Mutating a minibinder against a bacterial C4-dicarboxylate ABC transporter

The target is a bacterial C4-dicarboxylate ABC transporter.

Target sequence: MHINKKYFAILSTVIGTSLLLSACGSTPTNSSTSAPGTTTPASATKKSDGPKLNFRLAETHPADYPTTIGDKKFAELVNQASDGRIKIDVFPASQLGEEKAVIEQVQLGAIEFTRVSTGALGGFNKQYEVFSLPYIFDNDAHQWKFLESEQGTKLLDSLETSRMKGLAYYSSGARHFYSKKPIKTLADLKGLKIRVIQNKVNIDLMAALGANATPMPYGDVFNALQTGIIDAAENNYPSYFSSNHFQQAKNLILDQHQRVPEVLLISKVAWDKLSNEDKDLIKKAAQESVKTQKAEWDKFEKDSEAKVKAAGVTITDVSDLKPWQDAVKPVIEKYRSEYKETLEAIEKAKK

Starting minibinder sequence: MSAEYIREMVSLQRQLQELFRQLRAVFDDGSLGDDERERRLDQLREEFDSVADQIKAAREREARRAKRNGEPPVVTFNYASAKYHLQ

Predicted starting complex, target first:
Amino acid sequence: MHINKKYFAILSTVIGTSLLLSACGSTPTNSSTSAPGTTTPASATKKSDGPKLNFRLAETHPADYPTTIGDKKFAELVNQASDGRIKIDVFPASQLGEEKAVIEQVQLGAIEFTRVSTGALGGFNKQYEVFSLPYIFDNDAHQWKFLESEQGTKLLDSLETSRMKGLAYYSSGARHFYSKKPIKTLADLKGLKIRVIQNKVNIDLMAALGANATPMPYGDVFNALQTGIIDAAENNYPSYFSSNHFQQAKNLILDQHQRVPEVLLISKVAWDKLSNEDKDLIKKAAQESVKTQKAEWDKFEKDSEAKVKAAGVTITDVSDLKPWQDAVKPVIEKYRSEYKETLEAIEKAKK
Amino acid sequence: MSAEYIREMVSLQRQLQELFRQLRAVFDDGSLGDDERERRLDQLREEFDSVADQIKAAREREARRAKRNGEPPVVTFNYASAKYHLQ
Repeated sequence: MHINKKYFAILSTVIGTSLLLSACGSTPTNSSTSAPGTTTPASATKKSDGPKLNFRLAETHPADYPTTIGDKKFAELVNQASDGRIKIDVFPASQLGEEKAVIEQVQLGAIEFTRVSTGALGGFNKQYEVFSLPYIFDNDAHQWKFLESEQGTKLLDSLETSRMKGLAYYSSGARHFYSKKPIKTLADLKGLKIRVIQNKVNIDLMAALGANATPMPYGDVFNALQTGIIDAAENNYPSYFSSNHFQQAKNLILDQHQRVPEVLLISKVAWDKLSNEDKDLIKKAAQESVKTQKAEWDKFEKDSEAKVKAAGVTITDVSDLKPWQDAVKPVIEKYRSEYKETLEAIEKAKK
Repeated sequence: MSAEYIREMVSLQRQLQELFRQLRAVFDDGSLGDDERERRLDQLREEFDSVADQIKAAREREARRAKRNGEPPVVTFNYASAKYHLQ
């Protein structure tokens, strides 16, 4: 039991004491405070009563990426709801590290907030490996119906066992393979060295496709493609474009093998020190920011697709996904019993 | 983006990685009492905050330089890619 149990007990006591201090709000004034009852919140003189808080949010994507725009909207909403008391500074472009390193720092409380791929979370909370399973979501609408469901909410809450608090999901679309070598069919993946997000499901997925997985951080992929250490990688159109991977790997196949959502989250260390009022405003701001992120995602995805096409990338459509789905079915079966409840809830969300 | 900014950012990220290592060492040190562990973690978090503030300041200086020179703002910076540019 790491520091979580210790921090939990300490923070619970401090939070409870703070609430008692609020209840102790020595009523020296109430005698003079003639019934301003229906008057404005100004009579509440109790605007942002907590300390000024300066937090940081680590983001791996560039400043103009839809997920980063969602992060900035979140920070704006928190600042507004706290009347300027809580400031969240967004650090884009991996300025505070890559996803795995950042998650570790969030667990230790050095970084308060981050947005990370659920693929990266799989190494820290096993329940999140379910999102790396291939073809479990038919489309974005199916995915979002699951994410907004009771089971999707329970998954966010499950991050507390990993020293984190999940605040919201963000969109990340479908993932496709792209390669320095032509890829027109499933068979063309055999023998390729393919970069994957660092988790076990992705390694098994590549093996099921006859490829060789090379786990590495997102920031290493461009140079790995450029030097030929890897033949291929996989991602959505926004990442393929914004990372410049399309310059090094000009063959894209629209196999849609995964829909791996993102999570906006806070350190449990930081979370447990917050008042209940601050927890509520942060949760509300995170949920509201999803609307902005989803709209920016849809726009940027279309724009990125157009720009990739204009750059002369060879794009292969897949009219029949069944051979792809059949090839990766052993991966689903390997993990089915472990994720049975979640997979059943995902299936129910189709309806 | 300027070579000076790239060099500064690479150096600052190396400092962050060293602080990350130290934070983990203190967190995992079973010989520390709870209060002493928390005090050491808080000290390292303050050092982390200082380095993160320097990263922010460097980012803001580069943004002002780009604007003055009529250059587009830096919208992408990646530590791993930046290291290769310094080689």

All structures and changes in binding described here are computational predictions, and none has been checked by experiment.

Q: What happens in the first trial, which mutates glutamate 38 to tyrosine in the binder's second helix?

A: Predicted affinity is about the same. Glu38 has no lasting contact with the target, whereas Tyr38 rests against target Ile10. The binder also shifts, and its Arg45 loses a hydrogen bond to the backbone of target Leu108. Gains and losses may cancel out, and the starting design stays.

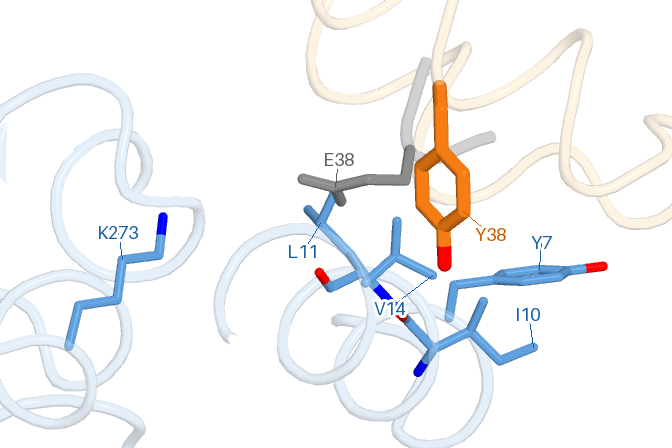
Glutamate 38 to tyrosine, with the old side chain in gray, the new one in orange, and target residues including Tyr7 and Ile10 in blue. Here and below, any dashes link polar atoms that lie close in one sampled model; only those that persist from model to model count as bonds in the text.

Q: What about arginine 24 to leucine in the first helix, together with phenylalanine 48 to histidine in the second?

A: The pair is predicted to bind far worse than the starting design. Originally, Arg24 forms a salt bridge with target Glu104, and Phe48 lies against target Ala110 and Ile111. Leucine cannot keep that bridge, but the variant cannot be placed reliably on the target, and neither mutation can be blamed alone.

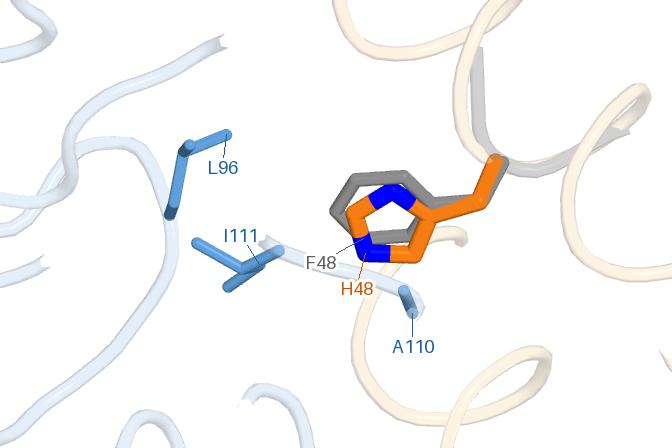
Phenylalanine 48 to histidine, with the variant overlaid on the earlier pose beside target Leu96, Ala110 and Ile111.

Q: How does isoleucine 55 to histidine, in the second helix, fare?

A: It underperforms badly in silico. Ile55 makes a hydrophobic contact with target Phe91, which a polar ring may suit less well. With no dependable model of the new complex, that remains an inference.

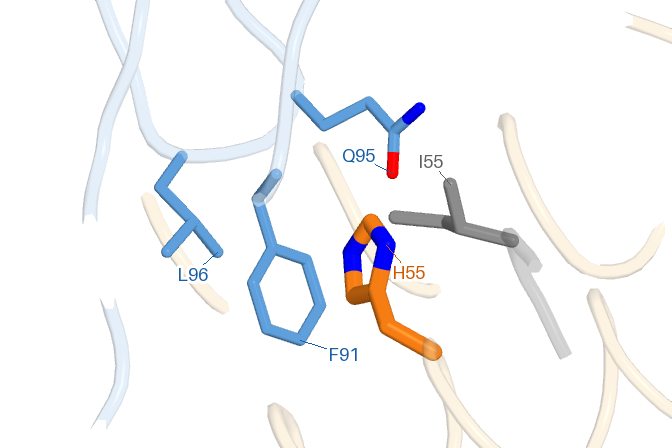
Isoleucine 55 to histidine, near target Phe91, Gln95 and Leu96.

Q: What comes of pairing leucine 41 to lysine in the second helix with alanine 80 to lysine in the third?

A: Predicted affinity decreases. Position 41 has no steady hold on the target before or after. Ala80 touches target Gly219, but Lys80 finds no lasting partner, and the shifted binder loses the contact between its Phe27 and target Arg163. Either lysine could be responsible, and neither is kept.

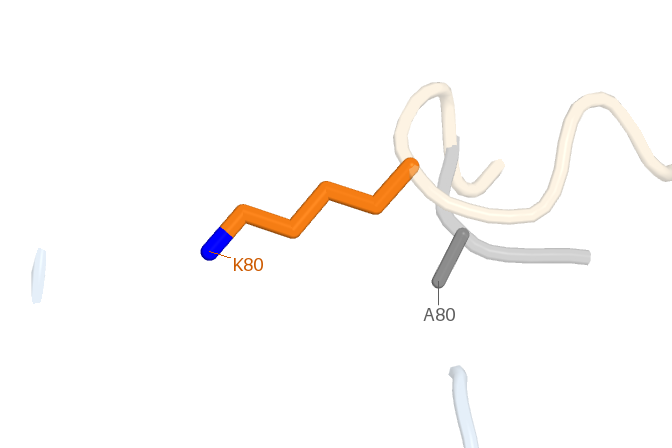
Alanine 80 to lysine, with the old binder overlaid on the new pose and no target residue close enough to draw.

Q: What does phenylalanine 20 to arginine do in the first helix?

A: It outperforms the starting design in silico. Phe20 leans on target Gln105. Arg20 keeps that contact, reaches target Ala101 and hydrogen bonds to the backbone of target Leu96. A long side chain with a polar tip seems to suit this partly polar patch, even though the binder shifts and its Arg59 loses a salt bridge to target Asp89. This becomes the best design so far.

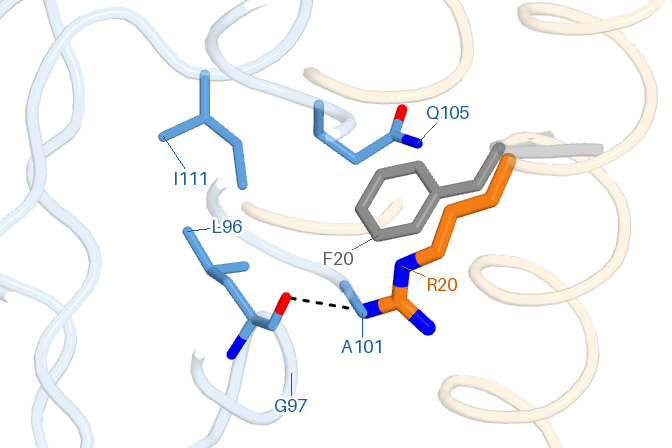
Phenylalanine 20 to arginine, with target residues including Leu96, Ala101 and Gln105.

Q: With Arg20 in place, what is the effect of leucine 16 to tyrosine, one helical turn away?

A: Predicted affinity decreases sharply. Both side chains touch target Leu96, and tyrosine adds a hydrogen bond to its backbone. However, the binder moves, parting its Arg45 from target Ala110 and its Phe48 from target Ile111. The larger ring may disturb the fit of the neighboring helix.

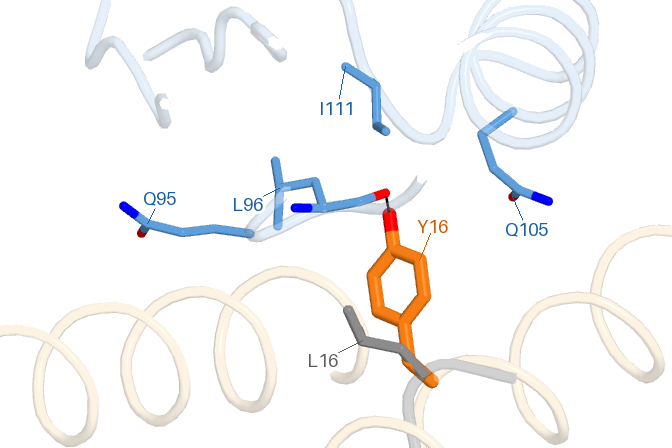
Leucine 16 to tyrosine, near target Gln95, Leu96, Gln105 and Ile111.

Q: And phenylalanine 27 to isoleucine, farther along the first helix?

A: This variant is predicted to bind far worse than the best design so far. Phe27 spans target Leu108 and Arg163, while Ile27 reaches only Leu108. Binder Arg45 also loses touch with target Gly109. Being hydrophobic is apparently not enough here, and the ring's reach probably matters.

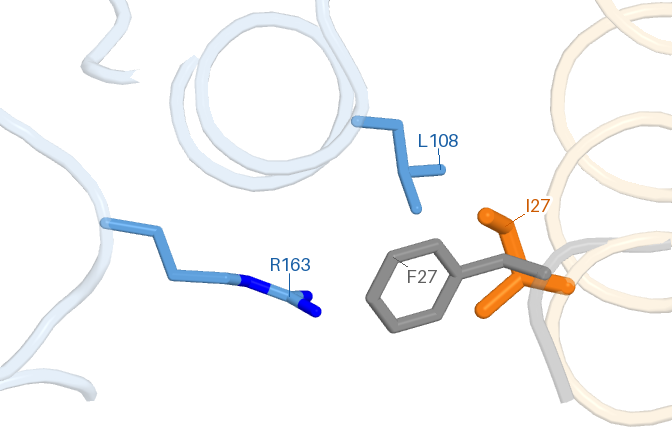
Phenylalanine 27 to isoleucine, beside target Leu108 and Arg163.

Q: What if a trial combines glutamine 13 to asparagine with phenylalanine 27 to lysine, both in the first helix?

A: The combination underperforms in silico by a wide margin. Gln13 hydrogen bonds to the backbone of target Gln95, a residue the shorter Asn13 only grazes. Lys27 still meets target Leu108, but puts a positive charge beside target Arg163, where the ring used to rest. Lost reach and charge repulsion could both contribute.

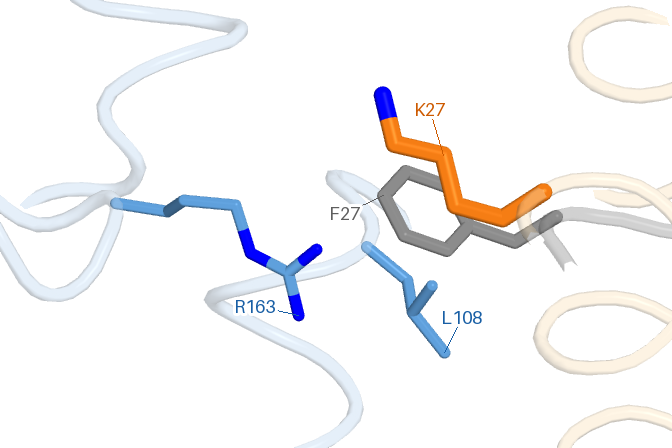
Phenylalanine 27 to lysine, beside target Leu108 and Arg163.

Q: How do phenylalanine 48 to histidine and alanine 52 to isoleucine fare together in the second helix?

A: Predicted affinity increases. Like Phe48, His48 sits against target Ala110 and Ile111, and it turns a simple contact with target Gln105 into a hydrogen bond. Ala52 touches only target Phe91, whereas Ile52 also reaches Arg56 and Leu96, plausibly filling spare room. In the adjusted pose, binder Arg20 trades its hydrogen bond to target Leu96 for a salt bridge with target Glu104.

His48 also appeared in the pair with Leu24 that did far worse, so its own contribution is uncertain, and Ile52 is not tested alone. Both mutations join Arg20 in the best design so far.

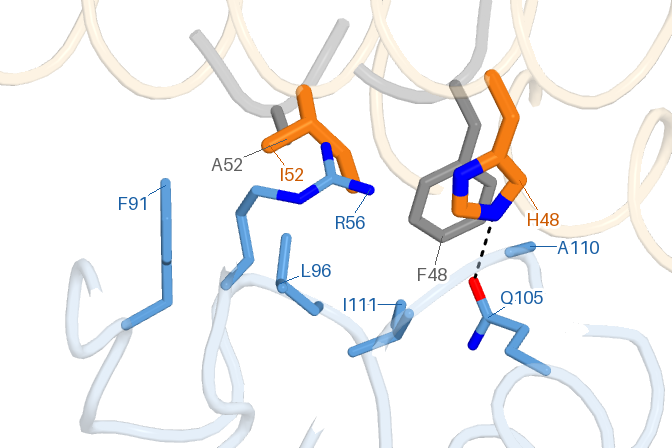
Phenylalanine 48 to histidine and alanine 52 to isoleucine, with target Arg56, Phe91, Leu96, Gln105, Ala110 and Ile111.

Q: What follows from phenylalanine 27 to tyrosine in the first helix plus lysine 56 to asparagine in the second?

A: The result is predicted to bind far worse. Phe27 normally rests on target Leu108 and Arg163, while Lys56 forms a salt bridge with target Asp89 and touches Phe91. Asparagine lacks the charge for that bridge, and tyrosine adds a hydroxyl to accommodate. No trustworthy pose emerges to show which matters.

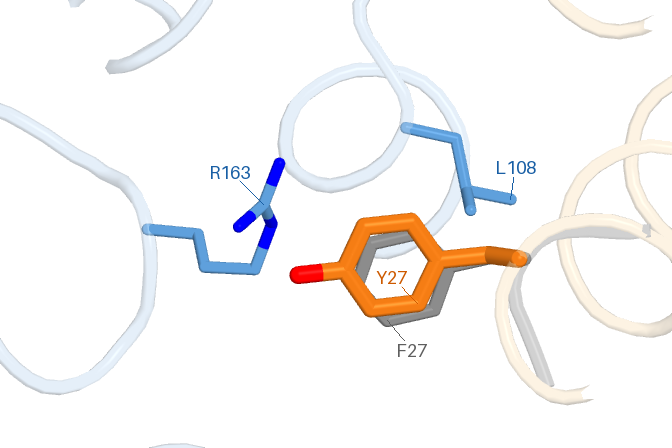
Phenylalanine 27 to tyrosine, with the variant overlaid on the earlier pose beside target Leu108 and Arg163.

Q: What about aspartate 49 to arginine in the second helix, with alanine 80 to isoleucine in the third?

A: Predicted affinity is essentially unchanged. Asp49 forms a salt bridge with target Arg56. Arg49 faces that like charge, but pairs with target Glu112 and hydrogen bonds to the backbone of target Asn54, which may compensate. Ile80 loses the contact Ala80 now has with target Glu98. Neither mutation is carried forward.

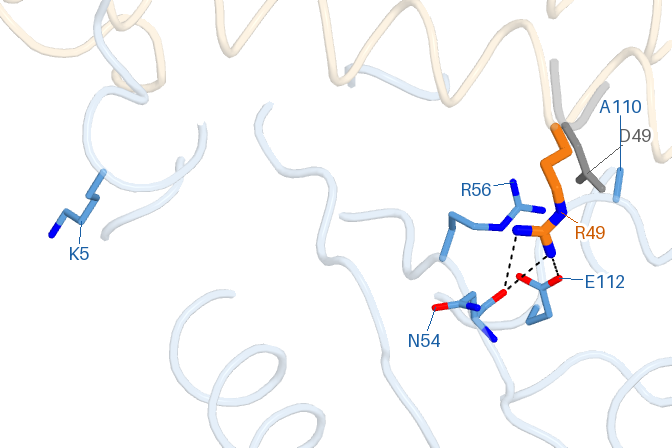
Aspartate 49 to arginine, with target residues including Asn54, Arg56 and Glu112.

Q: How does the design respond to arginine 45 to tryptophan in the second helix?

A: It underperforms heavily in silico. Arg45 hydrogen bonds to the backbone of target Leu108 and lies against Gly109, while Trp45 settles on target Ala110 instead. The binder shifts, and its Arg20 loses the bridge to target Glu104. This suggests that Arg45 helps hold both helices in position.

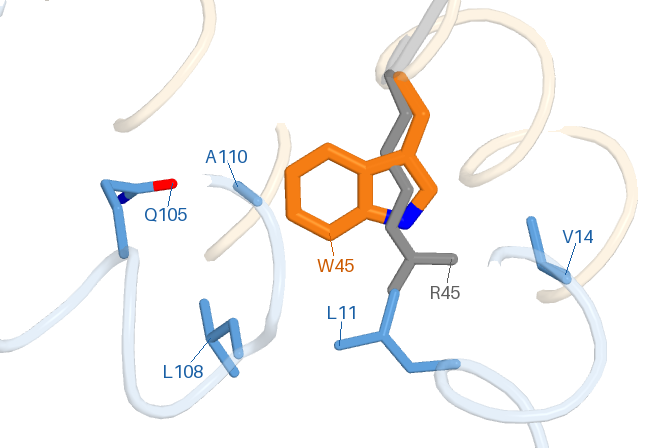
Arginine 45 to tryptophan, with the old binder overlaid on the new pose near target residues including Leu108 and Ala110.

Q: What happens with arginine 45 to glutamate, plus phenylalanine 77 to leucine in the loop before the third helix?

A: There is a large decrease in predicted affinity. Glu45 gives up target Leu108 and Gly109 for a salt bridge with target Lys6 and a hydrogen bond with Tyr7, and binder Arg20 again parts from target Glu104. Position 77 only brushes target Ala93 either way, so Glu45 is the likelier cause, though it is not isolated.

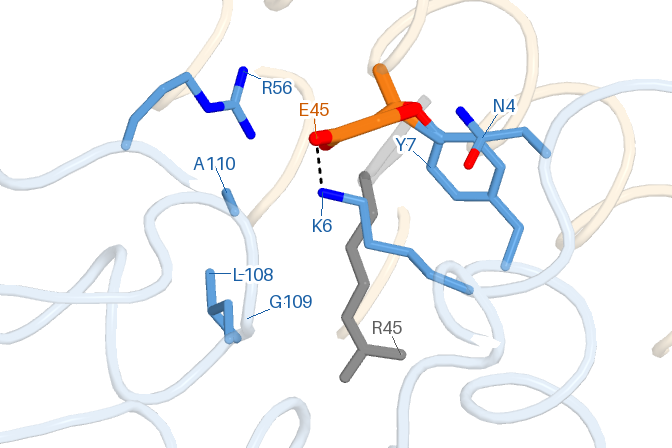
Arginine 45 to glutamate, with target residues including Lys6, Tyr7, Leu108 and Gly109.

Q: What does aspartate 53 to leucine do in the second helix?

A: The variant is predicted to bind about as well as the best design so far. Neither side chain holds a contact with the target in this setting, which may explain the tolerance. Binder His48 slips off target Ile111 at no evident cost, and Asp53 stays.

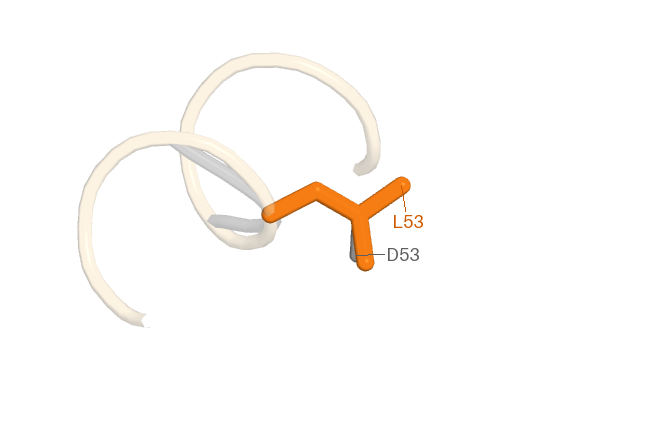
Aspartate 53 to leucine, with the old binder overlaid on the new pose and no target residue close enough to draw.

Q: And arginine 45 to glutamine, alongside glutamate 46 to leucine next door?

A: This pair is predicted to bind far worse. Gln45 touches target Ala110 in place of Leu108 and Gly109, and the bridge from binder Arg20 to target Glu104 disappears. Position 46 has no stable target contact in either form. The pattern resembles the tryptophan trial, pointing to the loss of arginine, although an effect of Leu46 cannot be excluded.

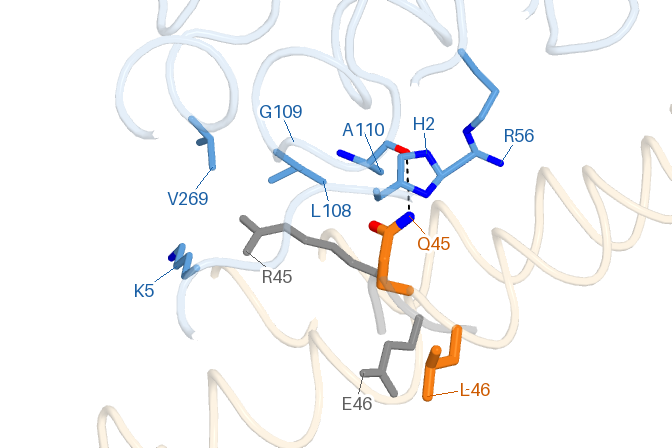
Arginine 45 to glutamine and glutamate 46 to leucine, with target residues including Leu108, Gly109 and Ala110.

Q: What is the effect of arginine 20 to aspartate in the first helix, with tyrosine 84 to phenylalanine in the third?

A: Together they underperform in silico. Asp20 hydrogen bonds to target Gln105 but loses arginine's contact with Ala101 and its salt bridge with Glu104. Phe84 stays against target Asn223 but, lacking a hydroxyl, gives up the hydrogen bond to target Asp220. Each mutation leaves an acidic target residue without its former partner, so both may contribute.

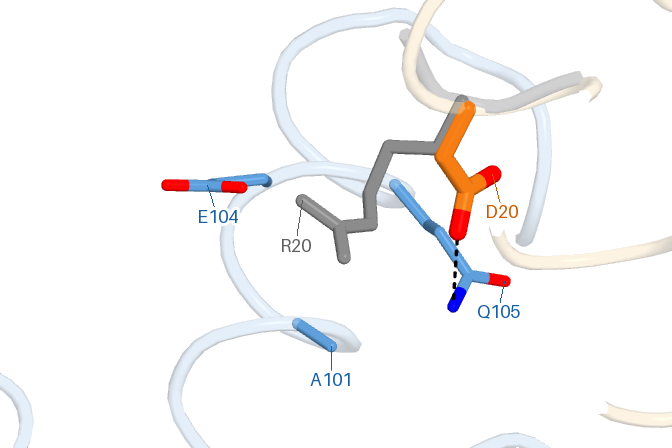
Arginine 20 to aspartate, near target Ala101, Glu104 and Gln105.

Q: How does lysine 56 to glutamine, in the second helix, fare?

A: Predicted affinity decreases steeply. Gln56 keeps the contact with target Phe91 but loses the salt bridge to target Asp89. As the binder moves, its Gln13, Asn78 and Tyr79 also lose hydrogen bonds to the target loop containing Ala93 and Ser94. Lysine's charge seems to matter, which also fits the earlier trial containing Asn56.

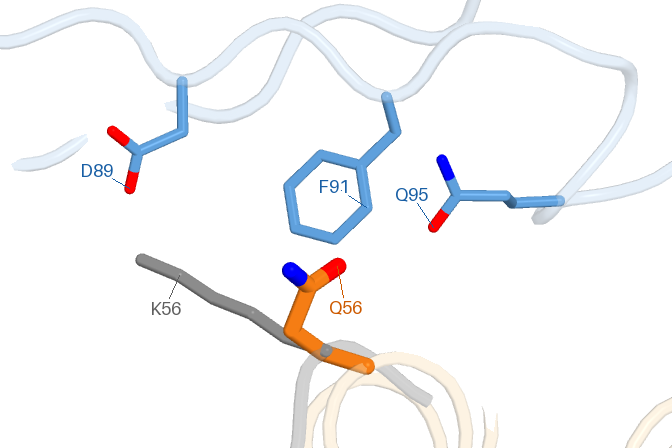
Lysine 56 to glutamine, near target Asp89, Phe91 and Gln95.

The best design overall carries phenylalanine 20 to arginine, phenylalanine 48 to histidine and alanine 52 to isoleucine. It is predicted to bind far better than the starting design, and its interface is modelled with confidence.

Final sequence: MSAEYIREMVSLQRQLQELRRQLRAVFDDGSLGDDERERRLDQLREEHDSVIDQIKAAREREARRAKRNGEPPVVTFNYASAKYHLQ

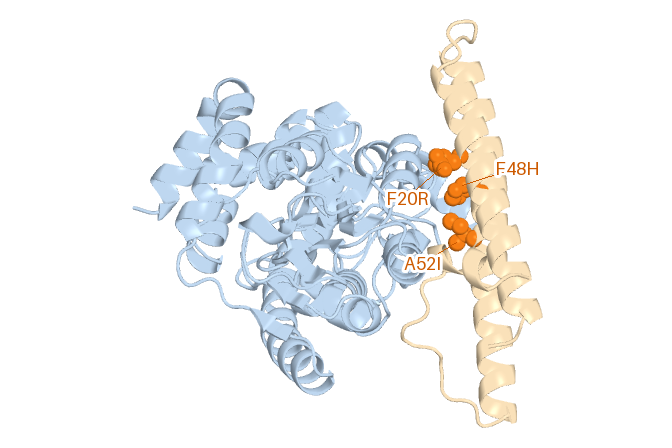
The whole final complex, with the target in pale blue, the binder in pale orange, and side chains that differ from the start as orange spheres.

For this target, the predictions favor hydrophobic contacts around its Phe91, Leu96 and Leu108, supported by well-placed polar groups. On the binder's first helix, that means leucine at 16 against target Leu96, arginine at 20 reaching target Glu104 and Gln105, and phenylalanine at 27 spanning target Leu108 and Arg163.

On the second helix, they favor arginine at 45 for the backbone of target Leu108 and lysine at 56 for target Asp89. A hydrogen-bonding histidine at 48 and a hydrophobic isoleucine at 52 are favored as a pair. Binder Gln13 and Tyr84 add modelled hydrogen bonds, though each is only mutated alongside another position. Binder positions 38 and 53 tolerate the substitutions tried, as do 49 and 80 when changed together to arginine and isoleucine.

The predictions argue against replacing binder Phe27, Arg45 or Lys56, enlarging Leu16 to tyrosine, or putting histidine at 55. They also suggest judging any new hydrogen bond or salt bridge by what happens across the whole interface, since a local gain can come with a shift that breaks contacts elsewhere.